Stepwise changes to a minibinder against a DUF3168 domain-containing protein

The target was a DUF3168 domain-containing protein from Micrococcales.

Target sequence, possibly a single domain: MTTGVGMYPSIGAATAAVKTAVHAAVISALAADPDGVEVAFGFVWPPPHLWDIVAVTSTRTTPGDGTVSPNRRRQMTVYQDLSVLSFRVTDDEQVVHDRAYAILAAIDEHLREDPTLDGAVLWVLSDDVASDGATTEEDAGQGRVCEIAVTYAAQIIVTR

Starting binder sequence: SKEAAEAFEKAAQKMPEEYRELARFLFRKLKREGKLSPLQSAMLRYAASLVMTPEEIEEVLNS

Predicted complex (target, then binder):
């Protein structure tokens, strides 16, 4: 049980909570999307009904960067990876590019409006946008894919 | 291999229609490029698991 904004009794508790909070924020960010986006916790989900997907994937926590609070509290950074993917049966690469980046923009806008993830973290910011607008070859089943890998950095406090 | 491609296509025809084109696309991408992203691999393997055993999946995808 957390006792304050972004405060956890252990690194493991913080790490688990951030993934859960980011997943919930992505769902909220995309809830009104008119075409719908599949949002997955990790890579295990029921078969997607949609070809626009966000997977909340790997989470990692960086142990102390040398910051120690007077109350033996440690501020730590939890890194949360996301994959944003769009697929279409099309020969127009821009269609999947624009769709994937629009989904990312909606997520970023939501995080900007709620940077504490409803109190789960001190703040969350984009840390590393390793954009790989990967497209497949044009004769690969008459389709195009765009996948964006992003990482968000969330600051939390560990009390033990 | 040709056998793997034929086996995969037979399996793909059994998949729900909305997943066939994505699964076909990802399988072809895997065979041509030799790799998929972790998300792409998970998507292909999950779709395949609906209609193939784990042993069939490994045989088809790794040949």

All structures and effects on binding were computational predictions, and none was measured.

In step 1, Y46A made predicted binding go up. In the binder's third helix, Y46 had rested against target W45, P46 and P47. Alanine still reached W45 and P47, while binder L22 gained contact with target W51 and binder M43 with target P48. Removing the bulky ring may have let the binder settle more closely against this proline-rich loop. The change was carried forward.

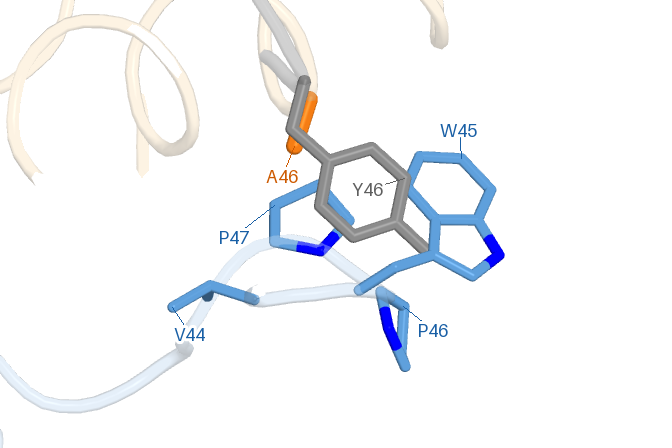
Y46A beside target W45, P46 and P47, with the old side chain in gray, the new one in orange and target residues in blue. These views use one predicted model apiece and draw its polar contacts as dashes; the discussion ignores those that don't recur across predictions.

Under L39Y and L50Y in step 2, modelled affinity moved sharply downward. Both sites lay in helix 3. L39 had contacted target V44, A55, L85 and E147, whereas tyrosine met F43, I53 and A55. Binder residue 50 traded target P47 for a hydrogen bond to W45. The pose shifted, and binder Y19 left target P47 and P48. The larger rings probably did not fit the original arrangement, although neither was tested alone. Both were discarded.

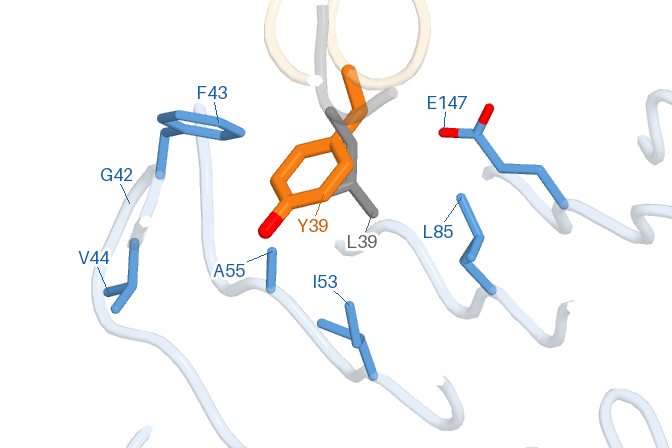
L39Y with target F43, V44, I53, A55, L85 and E147.

The computation for step 3, L22V, gave essentially unaltered binding. At this helix 2 position, valine touched target W51 and F87 just as leucine had, although binder Y19 and E21 lost some neighboring contacts. A smaller hydrophobic group appeared sufficient beside these aromatic residues. The running best kept leucine.

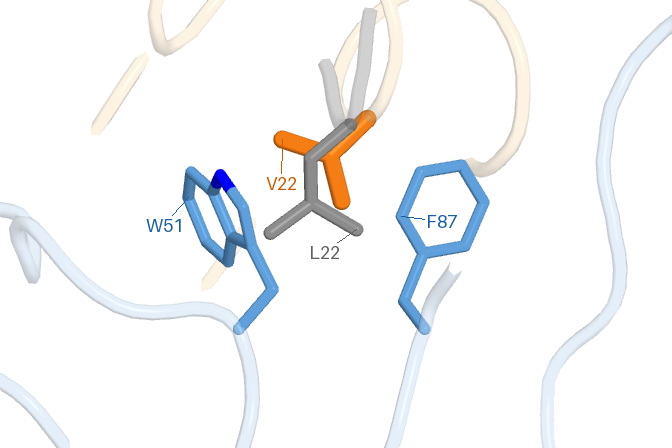
L22V with target W51 and F87.

Scoring F25R in step 4 suggested poorer binding. From helix 2, F25 had lain across target F87, E137, G143, R144 and V145. Arginine retained F87, reached Q142 and hydrogen-bonded to the G143 backbone, but no longer covered R144 or V145. A flexible, charged chain seemed an inadequate substitute for a flat ring on this surface, and phenylalanine stayed.

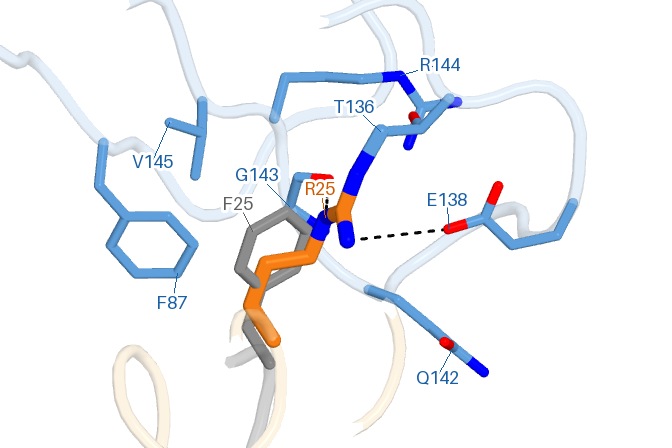
F25R with target F87, Q142, G143, R144 and V145.

With A42S and A47M in place in step 5, predicted binding rose. Both changes were in helix 3. Serine lay against target F43 as alanine had, and binder residue 47 only grazed target P47 before and after. These contacts did not explain the gain, and neither change could be credited separately. Both entered the running best.

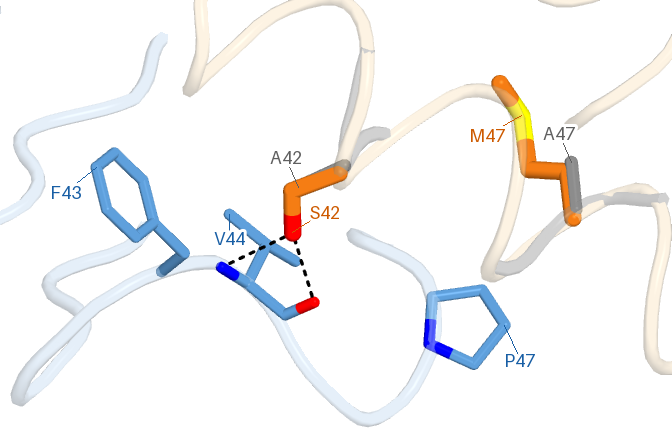
A42S and A47M with target F43, V44 and P47.

Given S37T and A46Y in step 6, the binder was expected to bind much worse. In the loop before helix 3, threonine preserved serine's hydrogen bond to target E147 and also pressed against that residue. Tyrosine at binder position 46 touched target W45 but lost P47, as did binder L50, and the salt bridge from binder R32 to target D139 disappeared. Step 1 made the restored ring the likelier cause, though threonine may have contributed. Neither was kept.

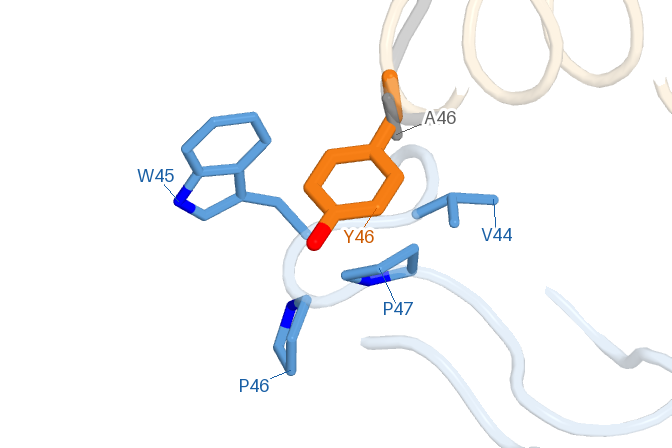
A46Y with target V44, W45, P46 and P47.

In step 7, Y19F and E21D together sent predicted binding up. In helix 2, phenylalanine kept tyrosine's contacts with target P47, P48 and H49, without the hydrogen bond to H49. Aspartate, like glutamate, lay against target W51 and V89, while binder L22 lost W51. Aromatic rings stack well on prolines, and the hydroxyl appeared dispensable, but the contacts did not reveal which change helped. The pair joined the running best.

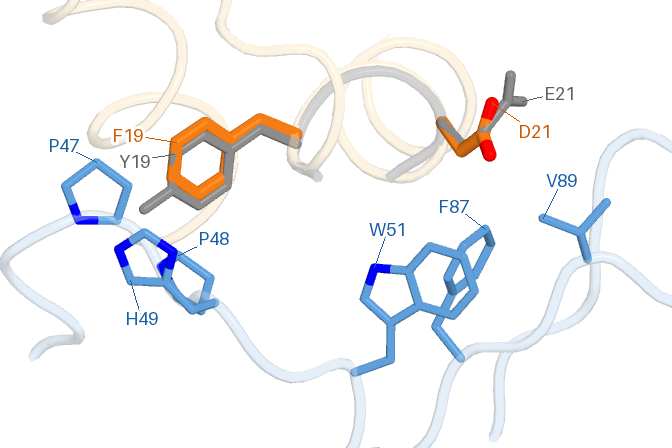
Y19F and E21D with target P47, P48, H49, W51 and V89.

Under D21E and A46Y in step 8, computed affinity dropped steeply. The longer acid at binder position 21 kept target V89 but lost W51, and tyrosine at 46 again met target W45 without P47. Binder F19 lost target H49, and the hydrogen bond from binder S42 moved from the target backbone at V44 to that at F43. Crowding by tyrosine was a plausible cause, though glutamate's share was unresolved. Both reversions were dropped.

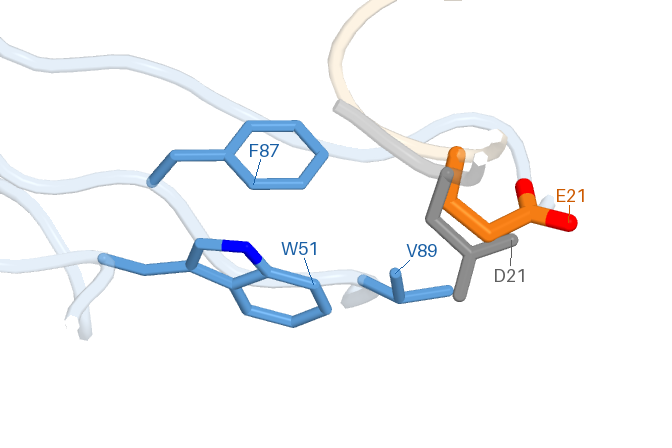
D21E with target W51, F87 and V89.

For step 9, A12V, the calculation returned about the same binding. Neither residue at this helix 1 position made a lasting contact with the target, so the added hydrophobic bulk presumably had nothing there to engage. Alanine was retained.

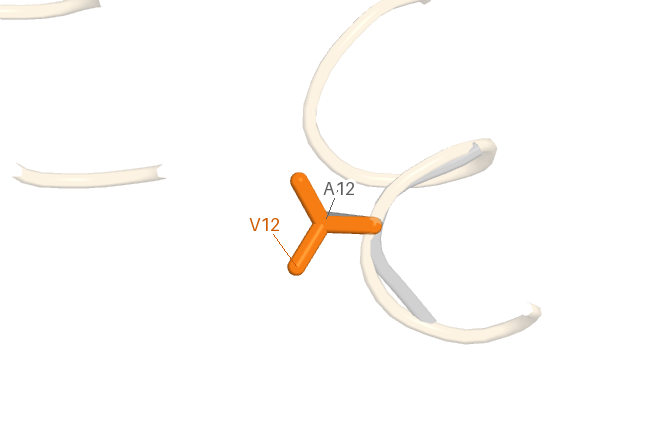
A12V, with no target residue near enough to be drawn.

Scoring F25R in step 10, now on the updated running best, suggested far poorer binding. Arginine again contacted target F87 and Q142 and hydrogen-bonded to the G143 backbone, this time adding a salt bridge to D139. It gave up the ring's contacts with R144 and V145, and binder D21 lost target W51. Even a complementary charge apparently could not repay the lost nonpolar coverage, and the change was set aside.

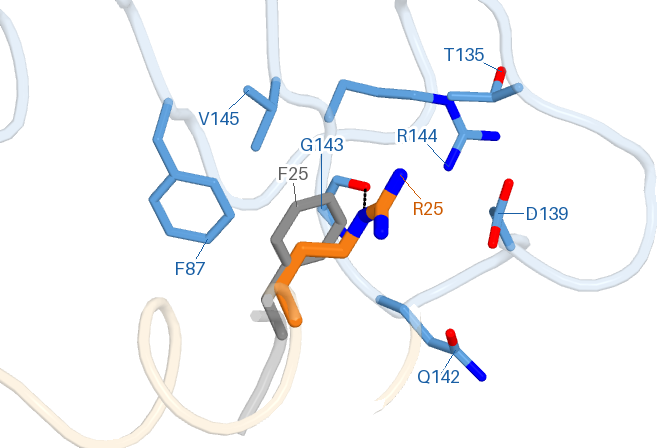
F25R with target F87, D139, G143, R144 and V145.

With Q40L in place in step 11, modelled binding fell substantially. Q40, in helix 3, had hydrogen-bonded to target E147, whereas leucine leaned against L85. Binder L39 also lost E147, and binder S42 lost its bond to the target V44 backbone. Leucine cannot donate a side-chain hydrogen bond, so it probably left the target carboxylate poorly satisfied at the interface. Glutamine was kept.

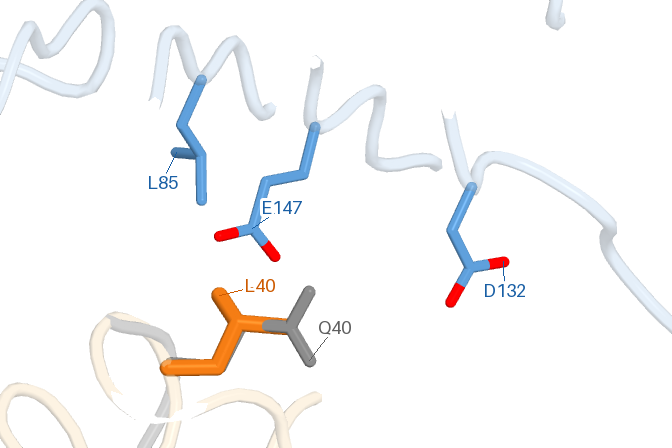
Q40L with target L85, D132 and E147.

Given F19M and D21F in step 12, the binder was predicted to bind far less well. Methionine abandoned the ring's contacts with target P47, P48 and H49 for W51, while phenylalanine at 21 exchanged target W51 for F87 and kept V89. Binder M43 lost target P48, and binder R28 lost contact with target Q142. Uncovering the prolines may have been costly, but the changes were not separated. Neither was adopted.

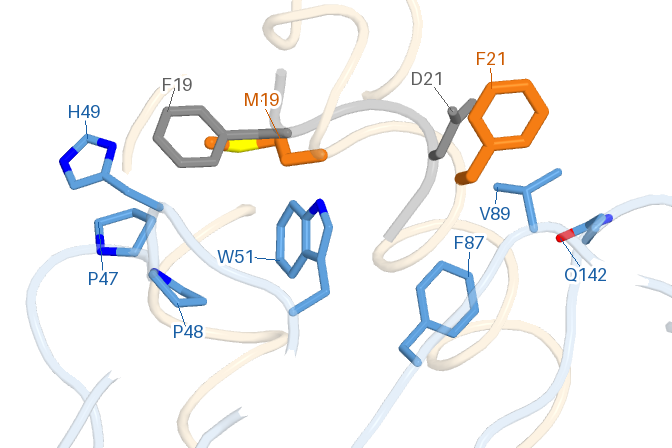
D21F and F19M with target P47, P48, H49, W51, F87 and V89.

In step 13, F25Y and M43E made predicted binding go down markedly. Tyrosine reproduced the contacts of F25 with target F87, G143, R144 and V145. In helix 3, M43 had reached target V44, P48, I53 and L85, but glutamate kept only V44 and I53. Placing a charge among these hydrophobic residues was the more plausible liability, although the tyrosine hydroxyl could not be excluded. The running best was unchanged.

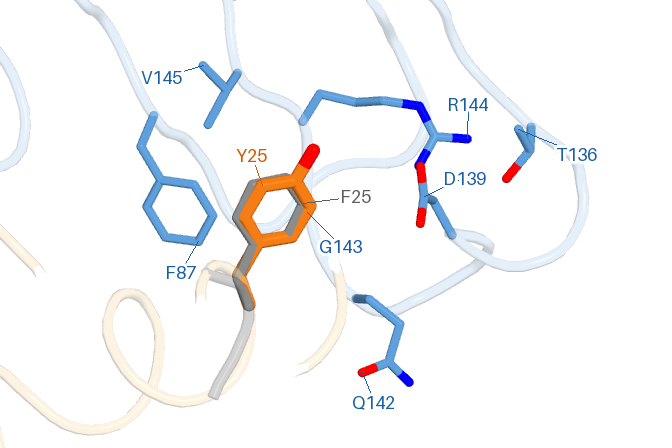
F25Y with target F87, G143, R144 and V145.

Under R32Q in step 14, modelled affinity hardly moved. By this stage R32, in helix 2, only brushed target T136 and E138, and glutamine made similarly marginal contact with E138 and D139. The positive charge seemed to contribute little at this edge of the interface. The change was not carried forward.

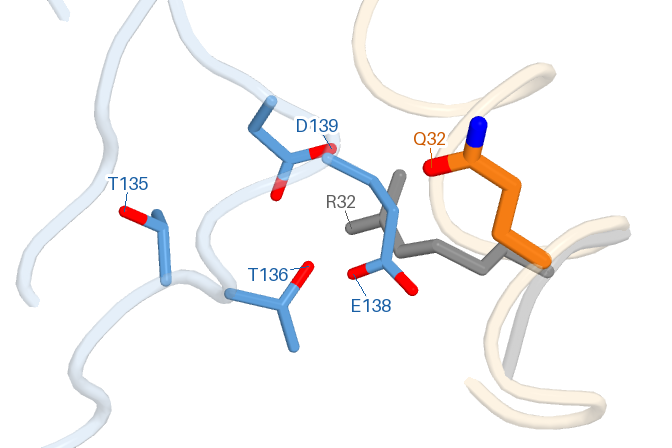
R32Q with target T135, T136, E138 and D139.

The computed result for step 15, D21Y with F25E, was much weaker binding. Tyrosine at 21 left target W51 for F87 while keeping V89. Glutamate at 25 held target F87 and G143 but lost R144 and V145, the same residues that arginine had uncovered. Binder F19 also lost target H49, and binder M43 lost P48. The result fitted a preference for a ring at 25, though the tyrosine may have added to the loss. Both changes were discarded.

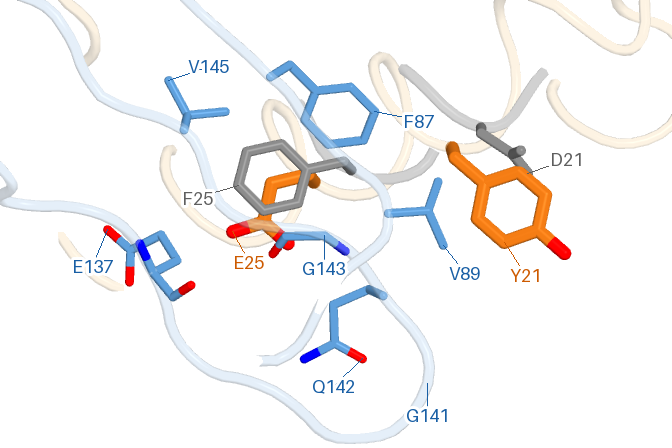
F25E and D21Y with target F87, V89, G143 and V145.

Scoring F19V in step 16 suggested weaker binding. Where phenylalanine had covered target P47, P48 and H49, valine only skimmed P48. Binder E18 gained a backbone hydrogen bond to target W51, and binder L22 regained contact with W51, evidently without compensating. This single change implied that position 19 needed the reach and flat face of a ring as well as hydrophobicity. Phenylalanine remained.

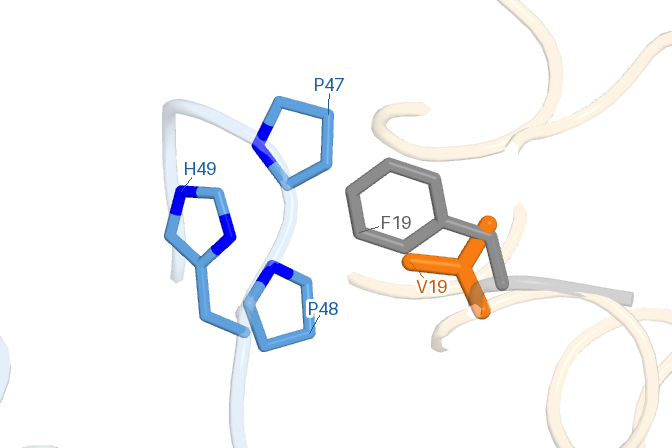
F19V with target P47, P48 and H49.

With L39I in place in step 17, predicted binding stayed roughly level. Leucine had contacted target V44, A55, L85 and E147, while isoleucine sat against A55 and S83. The site appeared to accept an aliphatic side chain of the same size despite its different branching. The running best kept leucine.

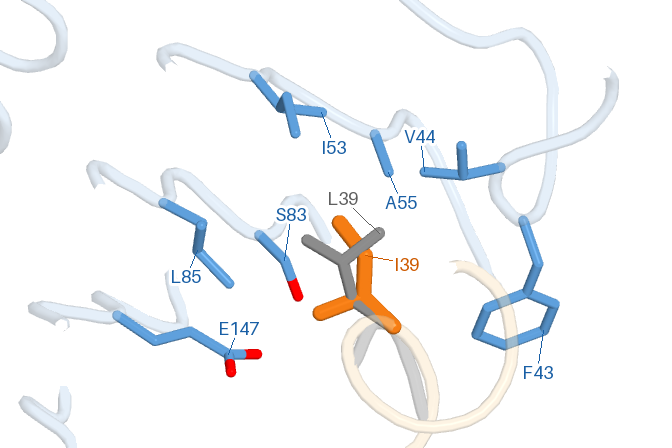
L39I with target V44, A55, S83, L85 and E147.

Given F19K and A46Y in step 18, the binder was expected to bind considerably worse. Lysine retained only target P47 from the patch that F19 had covered, and tyrosine at 46 touched target P47 but lost W45. Binder S42 and M43 both lost their contacts with target V44. Each change ran against an earlier single-change result, the ring favored at 19 and the alanine favored at 46, so both may have contributed. Neither was retained.

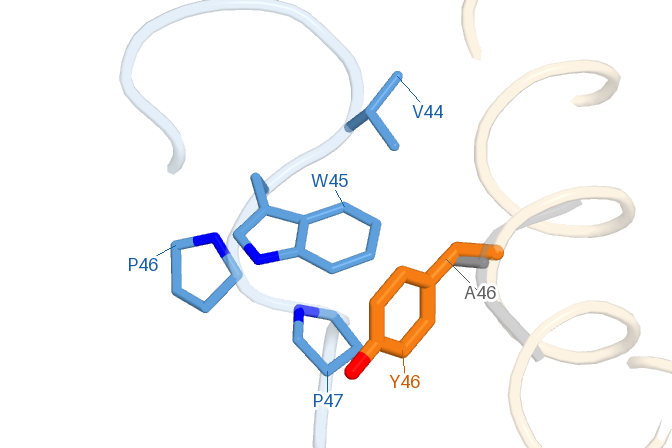
A46Y with target V44, W45, P46 and P47.

The overall best design was the one reached in step 7, carrying Y19F, E21D, A42S, Y46A and A47M. It was predicted to bind far better than the starting binder, and its interface was modelled with confidence.

Final binder sequence: SKEAAEAFEKAAQKMPEEFRDLARFLFRKLKREGKLSPLQSSMLRAMASLVMTPEEIEEVLNS

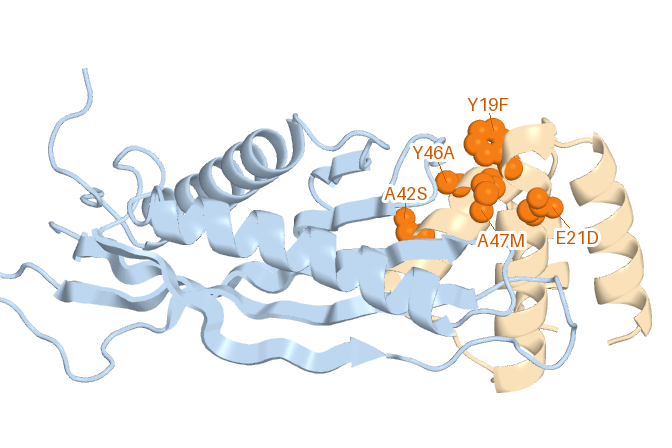
The final complex, with the target in pale blue, the binder in pale orange and side chains that differ from the start as orange spheres.

Overall, the predictions favored a binder that met this target with helices 2 and 3. Helix 2 called for aromatic rings at position 19, over target P47, P48 and H49, and at position 25, over target F87, G143, R144 and V145. Helix 3 was best served by leucine or isoleucine at 39 near target A55, methionine at 43 against target V44, P48, I53 and L85, and a small residue at 46 beside target W45 and P47. Target E147 appeared to need polar partners, supplied by binder Q40 and S37. Binder D21, S42 and M47 belonged to favored pairs of changes, but their individual value remained unknown, and positions 12, 22 and 32 tolerated the substitutions tried.

The predictions argued most directly against tyrosine at 46, valine at 19, arginine at 25 and leucine at 40. With less certainty, because these came only in pairs, they also disfavored methionine or lysine at 19, rings at 21, 39 or 50, and glutamate at 25 or 43. In general, they favored keeping the target's nonpolar surfaces covered, giving E147 its hydrogen-bond donors and leaving room for the loop around target W45.